User: The target is a STAS domain-containing protein from Dietzia.

Target sequence: MKHSLHVLIRVGSHPGPVRVEAEGCLTAASATDLIRIIDHGARLDGCSRVWVDLFSLDHMDLSGVAALKDHARRHQAVAPHLPRLEIFAPTMPRPCDAAVCVHPFAGTDFSVAAVTR

Starting antibody Fv, numbered sequentially along each chain: VH: EVQLQESGPSLVKPSQTLSLTCSVTGDSITNHRWSWIRKFPGNKLEYMGYIFFDGDTVYHPSLKSRISITRDTSKNQHYLQLSSVTTEDTATYYCANYGGKYWGEGTLVTVSA VL: DIVLTQSPATLSVTPGDSVSLSCRASQSVSSRLHWYQQKSHESPRLLIKYASTSESGIPSRFSGSGSGTDFTLSINSVETEDFGMYFCQQSLSEPYTFGGGTKLEIK

The two are predicted to dock like this:
């Protein structure tokens, strides 16, 4: 089984943040892809905040989570005019087990869901 | 292992409110998003809605005026309320996590006078 | 609403046959198309997520393919425990929707 990351950007059904929802596996490698997608979400029209939702991930390495948190701190420091990024994760992350870690990361896709009014 | 179990009345009279509980064991409900799905007679499945980690919800538009999905993290439970039921609401009701990996056993609710 | 049309409605096969089940979306769902099995008196069981990714614990005889509007679930060498209903479900556009199902039955 190949590991992958699937990301959904949710925009605009109510006043509220842009939600960047990650599903699948978060590793140091896939965190690079997720960071690019988060930055894309932060530039969407009318975005006031970005909520990065990690509650649907299957597996989550500490190195991947650390990379996201480091990015959020740097983003706040170097681009305070852009929306604030907040990372929401389970309190007990579920790392890759040995069977899962033997396969390389297969890739990332993302979609944008516009909520109809 | 995450396990889900629906509970509630199996018979509800028209115009009443259907109220179901999903009890979760094996993990905290704060670690997942939660959904309700129902299966009508004739094998038609309907995705009723789900609840985000922050308590915000998304509902099927045809149910939006009658549905409420809520949770109680201290009891590790989430709930479905469907008001003003008719016989067309007769179905087997399932709770599931948003990703669809974990499902309850389902509970048949019949709406009849 | 995105309509998912599954075909055929019923497949009658002998164990050991290989089969393909079709799901067609009324508009693109990208890769956000998932396959479930539901046997009599059981809850749905997720088989394939995101068109082609097997859920953990699913036998390798199940595979999925497709993107956009046309999707296929393949079962290589059907076993007796595989008989039941199969549903596709999309998770791109709200409301999320299921297909009408394909019944896999013994010939």
């Amino acid at each position: 089984m190949k590991h992958s990351l699937h990301v959904l950007i949710r925009v605009g059904s109510h006043p509220g943040p842009v939600r960047v929802e990650a599903e699948g596996c978060l590793t140091a490698a896939s965190a690079t892809d997720l960071i690019r997608i988060i930055d894309h979400g932060a530039r969407l029209d009318g975005c006031s905040r970005v909520w990065v939702d990690l509650f649907s991930l299957d597996h989550m390495d500490l190195s991947g989570v650390a990379a996201l948190k480091d990015h959020a701190r740097r983003h706040q420091a170097v681009a305070p005019h852009l929306p604030r990024l907040e990372i929401f994760a389970p309190t007990m992350p579920r790392p890759c087990d040995a069977a899962v870690c033997v396969h390389p990361f297969a890739g990332t896709d993302f979609s944008v869901a516009a909520v109809t009014r | 292992e995450v396990q889900l179990q629906e509970s509630g009345p199996s018979l509800v009279k028209p115009s009443q409110t259907l109220s179901l509980t999903c009890s979760v064991t094996g993990d905290s409900i704060t670690n997942h998003r939660w959904s309700w799905i129902r299966k009508f007679p004739g094998n038609k499945l309907e995705y009723m809605g789900y609840i985000f980690f922050d308590g915000d919800t998304v509902y099927h538009p045809s149910l939006k005026s009658r549905i409420s999905i809520t949770r109680d993290t201290s009891k590790n439970q989430h709930y479905l309320q469907l008001s003003s039921v008719t016989t067309e609401d007769t179905a087997t009701y399932y709770c599931a996590n948003y990703g669809g990996k974990y499902w309850g056993e389902g509970t048949l609710v019949t709406v009849s006078a | 609403d995105i309509v998912l049309t599954q075909s055929p409605a019923t497949l009658s096969v002998t164990p050991g046959d290989s089969v393909s089940l079709s799901c067609r979306a009324s508009q693109s769902v990208s890769s956000r198309l998932h396959w479930y099995q539901q046997k009599s008196h059981e809850s749905p069981r997720l088989l394939i997520k995101y068109a082609s990714t097997s859920e953990s614990g699913i036998p390798s005889r199940f595979s999925g393919s497709g993107s956009g509007t046309d999707f296929t679930l393949s079962i290589n060498s059907v076993e007796t425990e595989d008989f039941g209903m199969y549903f596709c479900q999309q998770s791109l556009s709200e409301p999320y929707t299921f297909g009408g199902g394909t019944k896999l039955e013994i010939k």

Expert: All structures and outcomes here are computed predictions, untested by experiment.

User: The first trial is H:F53M + L:S31H, with H: marking the heavy chain, L: the light chain and no prefix the target. H:F53 rests against W51, D53, F55 and F88, while L:S31 hydrogen-bonds to D109. What happens?

Expert: The pair is predicted to destabilize the complex, so the starting design remains the baseline. The binder shifts, methionine keeps only D53 and F55, and histidine just grazes H6 and D109. A ring probably fits the target's aromatic patch better than a flexible chain, though either edit could be responsible.

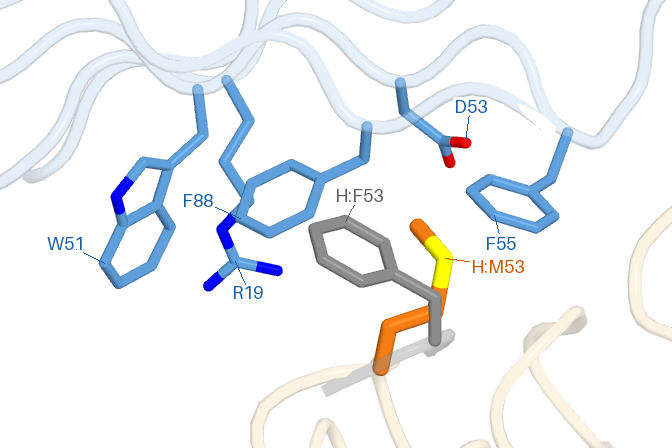
H:F53M beside W51, D53, F55 and F88, with the old side chain gray, the new one orange and target residues blue. The close-ups each come from a single predicted structure, whose polar contacts are dashed; the description keeps to bonds found in a majority of the models.

User: What about H:F52Y? This phenylalanine lies against R10 and R19.

Expert: It is predicted to stabilize the complex and joins the baseline. Tyrosine still contacts R19, also meets E21, and hydrogen-bonds to R10 and E21. The added hydroxyl likely suits these charged neighbors while the ring preserves packing.

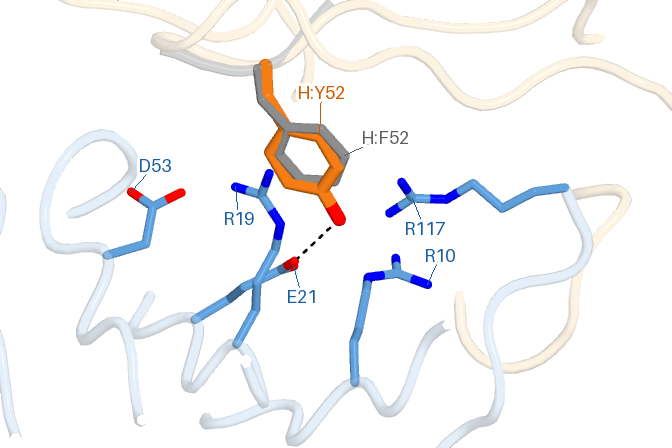
H:F52Y with R10, R19 and E21.

User: Next is H:R33N + H:Y59M. H:R33 forms salt bridges with E21 and E23 and a hydrogen bond with S56, but sits near the positive R10. H:Y59 has no lasting target contact.

Expert: Predicted stability is about unchanged, and neither edit is kept. Asparagine hydrogen-bonds to D53 and S56, and methionine stays unengaged. H:N31 gains bonds to T91 and R94, while links to R10 and R117 disappear elsewhere. New bonds and reduced repulsion may offset the lost salt bridges.

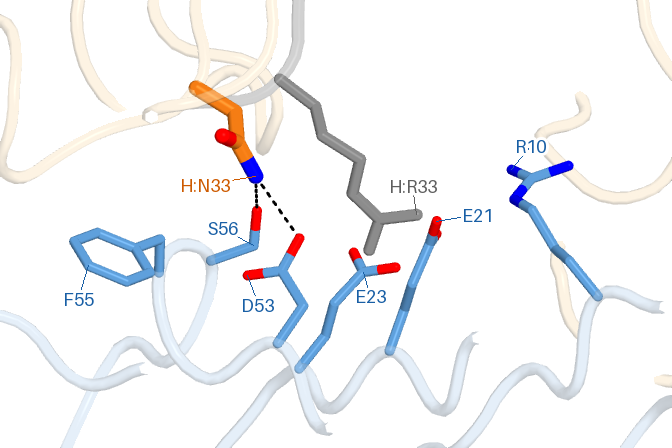
H:R33N among R10, E21, E23, D53 and S56.

User: How does H:N31Q + H:G99T fare? H:N31 touches P90, and H:G99 has no regular partner.

Expert: Together they are predicted to stabilize the complex, and both carry forward. Glutamine contacts F55 and hydrogen-bonds to the T91 backbone, while threonine settles against S56. Extra reach may help at both sites, but their contributions cannot be separated.

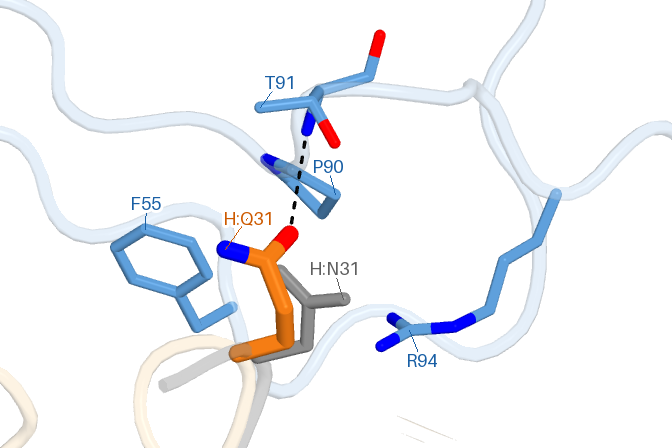
H:N31Q near F55, P90, T91 and R94.

User: And H:T99R + L:R32I? H:T99 touches S56, while L:R32 lies against L8 and forms a salt bridge with E23.

Expert: This is predicted to destabilize the complex strongly, so the baseline stands. The new arginine pairs with E21 and bonds to S56, but isoleucine finds no steady partner. The binder shifts, losing heavy-chain hydrogen bonds to T91, R10 and E21. The new salt bridge apparently cannot repay these losses.

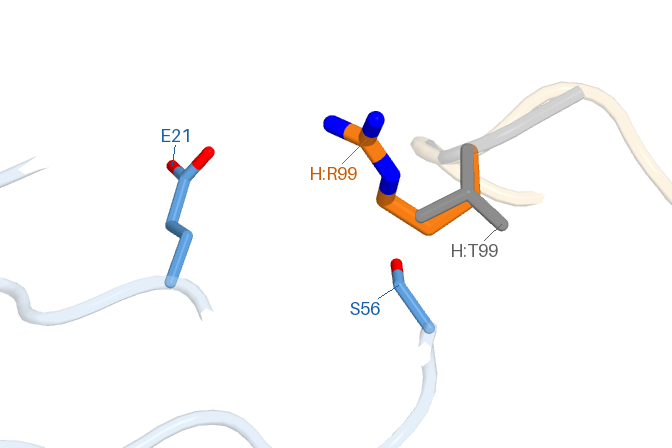
H:T99R with E21 and S56, the old binder overlaid on the new pose.

User: Consider H:D27N + H:Y98E + L:R32K. H:D27 grazes R94, H:Y98 lightly touches R10, E21, E23 and S56, and L:R32 holds L8 and E23.

Expert: A large destabilization is predicted, and all three are dropped. The binder cannot be placed reliably, so no contacts explain the result. Glutamate near E21 and E23 might be repelled, but that is conjecture.

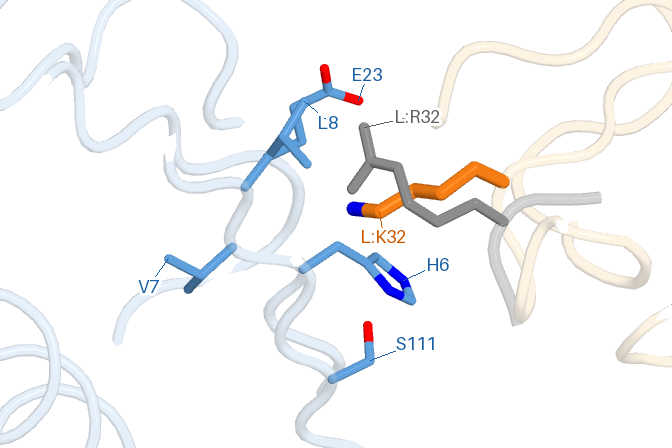
L:R32K with H6, L8 and E23.

User: What does L:S93V + L:E94D + L:Y96L do in CDR-L3? L:S93 has no consistent contact, L:E94 forms a salt bridge with R10, and L:Y96 hydrogen-bonds to that arginine.

Expert: The trio is predicted to stabilize the complex and enters the baseline. Aspartate keeps the R10 salt bridge, neither valine nor leucine steadily engages the target, and H:T99 leaves S56. These contacts do not account for the gain.

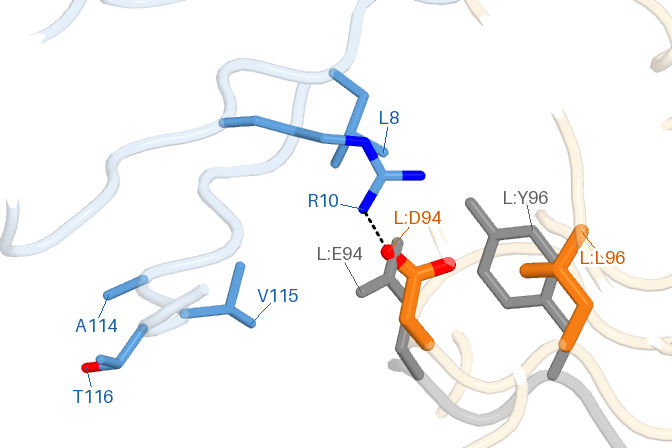
L:E94D + L:Y96L with L8, R10 and T116.

User: Now L:Y50L + L:S56N. L:Y50 sits against H6 and E23, hydrogen-bonding to the latter, and L:S56 touches D97.

Expert: These edits are predicted to destabilize the complex and are set aside. Leucine retains the packing but cannot bond to E23, and asparagine loses D97. The H:R33 salt bridge to D53 also goes. The missing hydroxyl is a plausible cause, although this trial does not isolate it.

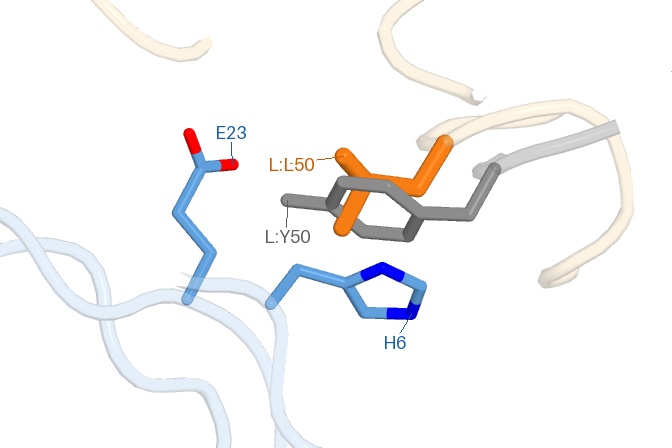
L:Y50L beside H6 and E23.

User: What of H:Y50D, replacing a tyrosine that hydrogen-bonds to R10?

Expert: The complex is predicted to be about as stable as before, so tyrosine stays. Despite its complementary charge, aspartate makes no lasting target contact. Hydrogen bonds to R94 and D97 appear elsewhere as salt bridges to D53 and R19 are lost, perhaps an even trade.

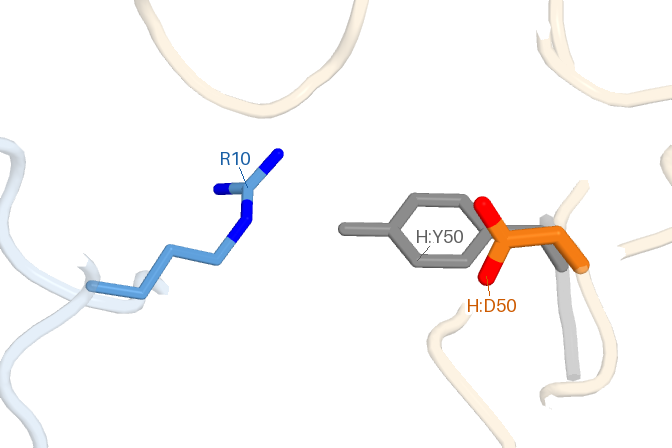
H:Y50D with R10.

User: And H:T57S? The threonine bonds to R117 through its own backbone.

Expert: The prediction is essentially neutral, leaving the baseline as it is. Serine only brushes R117, suggesting that this bond contributes little.

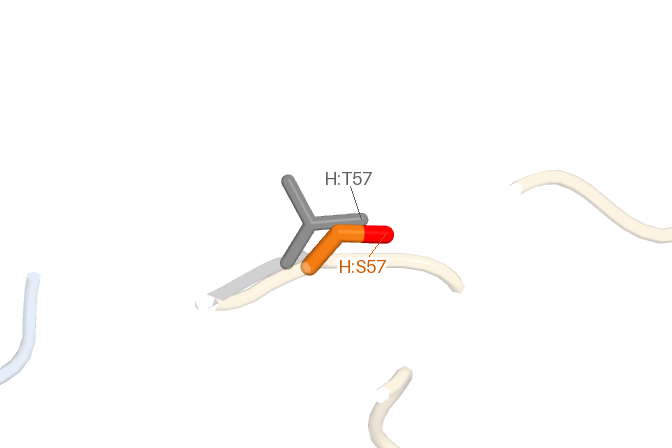
A close-up of H:T57S.

User: How about H:T30W + H:D56W + H:V58E? H:T30 grazes F55, H:D56 forms salt bridges with R19 and R117, and H:V58 has no steady partner.

Expert: The combination is predicted to destabilize the complex severely and is discarded. H:W30 lies against F55 and T91, H:W56 rests on R19, and H:E58 skims V115 and T116. Both salt bridges vanish, as do the H:Q31 bonds to T91 and R94. Added bulk seems a poor substitute for those polar contacts.

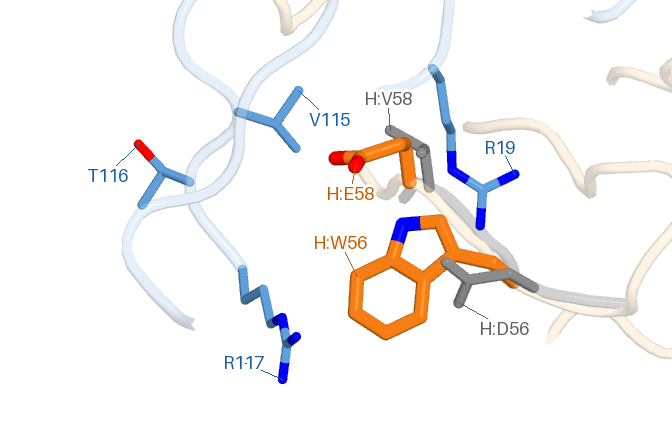
H:D56W + H:V58E with R19, V115, T116 and R117.

User: What does L:R32S do alone, at the arginine that contacts L8 and E23?

Expert: Serine is predicted to destabilize the complex, so arginine is retained. Both contacts disappear, although H:T99 regains S56. Length and positive charge probably matter here, which may also explain part of the L:R32I trial.

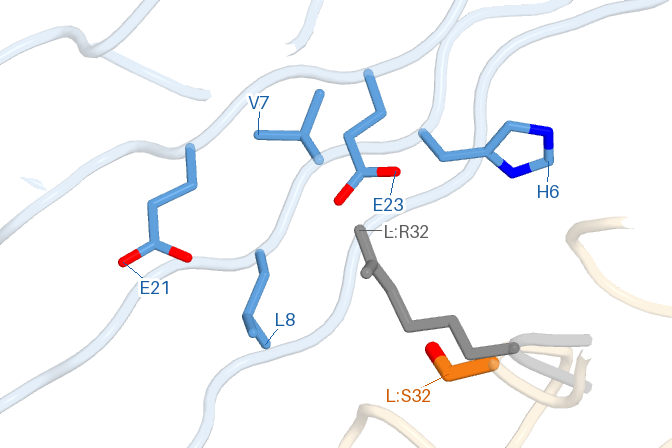
L:R32S with H6, L8 and E23.

User: Next comes H:D54Y + H:K101R. H:D54 forms a salt bridge with R19 and touches W51, while H:K101 only brushes D58 and D97.

Expert: Destabilization is predicted, and neither edit carries forward. Tyrosine keeps W51 and hydrogen-bonds to R19, and arginine gains a salt bridge with D58. However, H:Y52 loses its packing against R19, as does H:F53 against D53. Removing a charge and disturbing CDR-H2 may outweigh the new pairing.

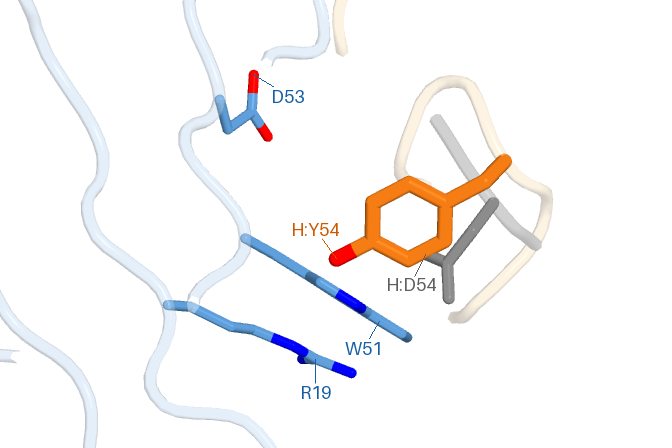
H:D54Y beside R19, W51 and D53.

User: What about H:T57N, at the position whose backbone bonds to R117?

Expert: Predicted stability hardly moves, and threonine remains. Asparagine has no persistent contact, again suggesting that the bond is dispensable.

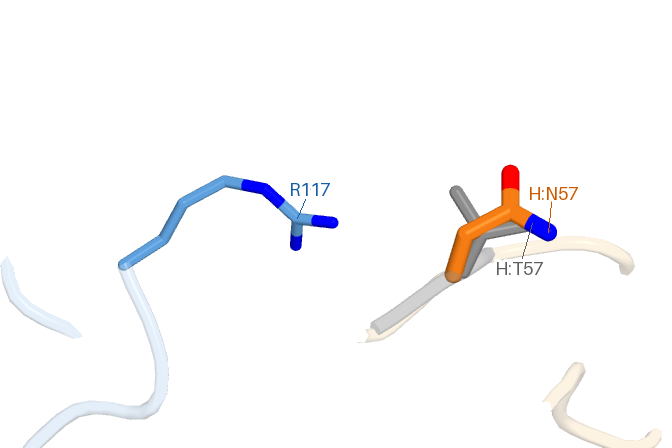
H:T57N with R117.

User: And L:S30G + L:K49N + L:Y50A? L:S30 grazes S111, the framework residue L:K49 forms a salt bridge with D58, and L:Y50 engages H6 and E23.

Expert: They are predicted to destabilize the complex greatly and are not adopted. No dependable binding arrangement emerges, so the new contacts are unknown. Removing a charge and an adjacent aromatic ring plausibly costs the light chain much of its hold.

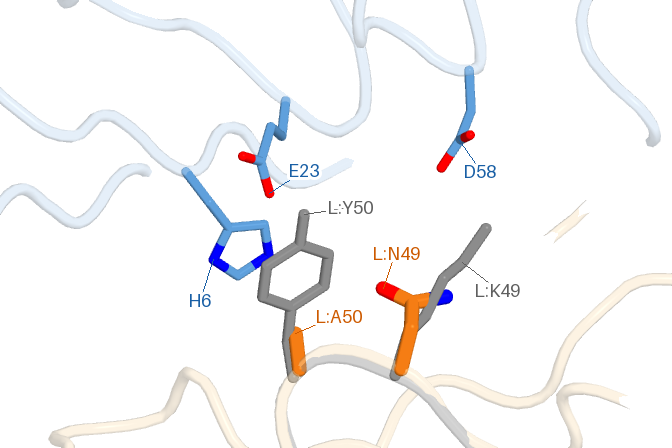
L:K49N + L:Y50A with H6, E23 and D58, the variant overlaid on the earlier design's pose.

User: Which design is best overall?

Expert: The baseline carrying H:N31Q + H:F52Y + H:G99T + L:S93V + L:E94D + L:Y96L. It is predicted to form a far more stable complex than the starting design, with a confidently modelled interface.

Final sequence: VH: EVQLQESGPSLVKPSQTLSLTCSVTGDSITQHRWSWIRKFPGNKLEYMGYIYFDGDTVYHPSLKSRISITRDTSKNQHYLQLSSVTTEDTATYYCANYTGKYWGEGTLVTVSA VL: DIVLTQSPATLSVTPGDSVSLSCRASQSVSSRLHWYQQKSHESPRLLIKYASTSESGIPSRFSGSGSGTDFTLSINSVETEDFGMYFCQQSLVDPLTFGGGTKLEIK

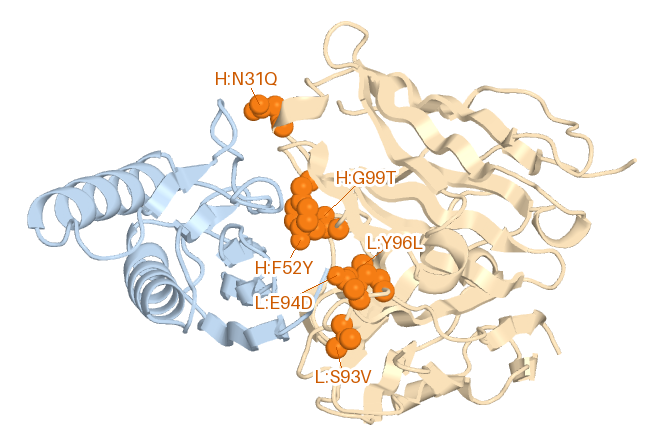
The whole final complex, with the target pale blue, the binder pale orange and side chains that differ from the start as orange spheres.

User: What does this target want from a binder?

Expert: The predictions favor aromatic rings set among complementary charges. The clearest evidence, from single edits, supports H:Y52, whose hydroxyl can bond to R10 and E21, and the long, positive L:R32 against L8 and E23.

Combined edits suggest keeping H:F53 on the W51, F55 and F88 patch, L:Y50 beside H6 and E23, and L:K49 opposite D58. The preferred model also meets the target's arginines with acids: H:D54 and H:D56 at R19, H:D56 at R117, and L:D94 at R10. The polar H:Q31 holds the loop at T91 and R94.

H:T57 tolerates other small polar residues, and the replacements tried for H:R33 and H:Y50 leave predicted stability similar. The predictions argue against trading the CDR-H2 acids for bulky aromatics, removing the rings at H:F53 or L:Y50, or shortening L:R32, even when new contacts appear elsewhere.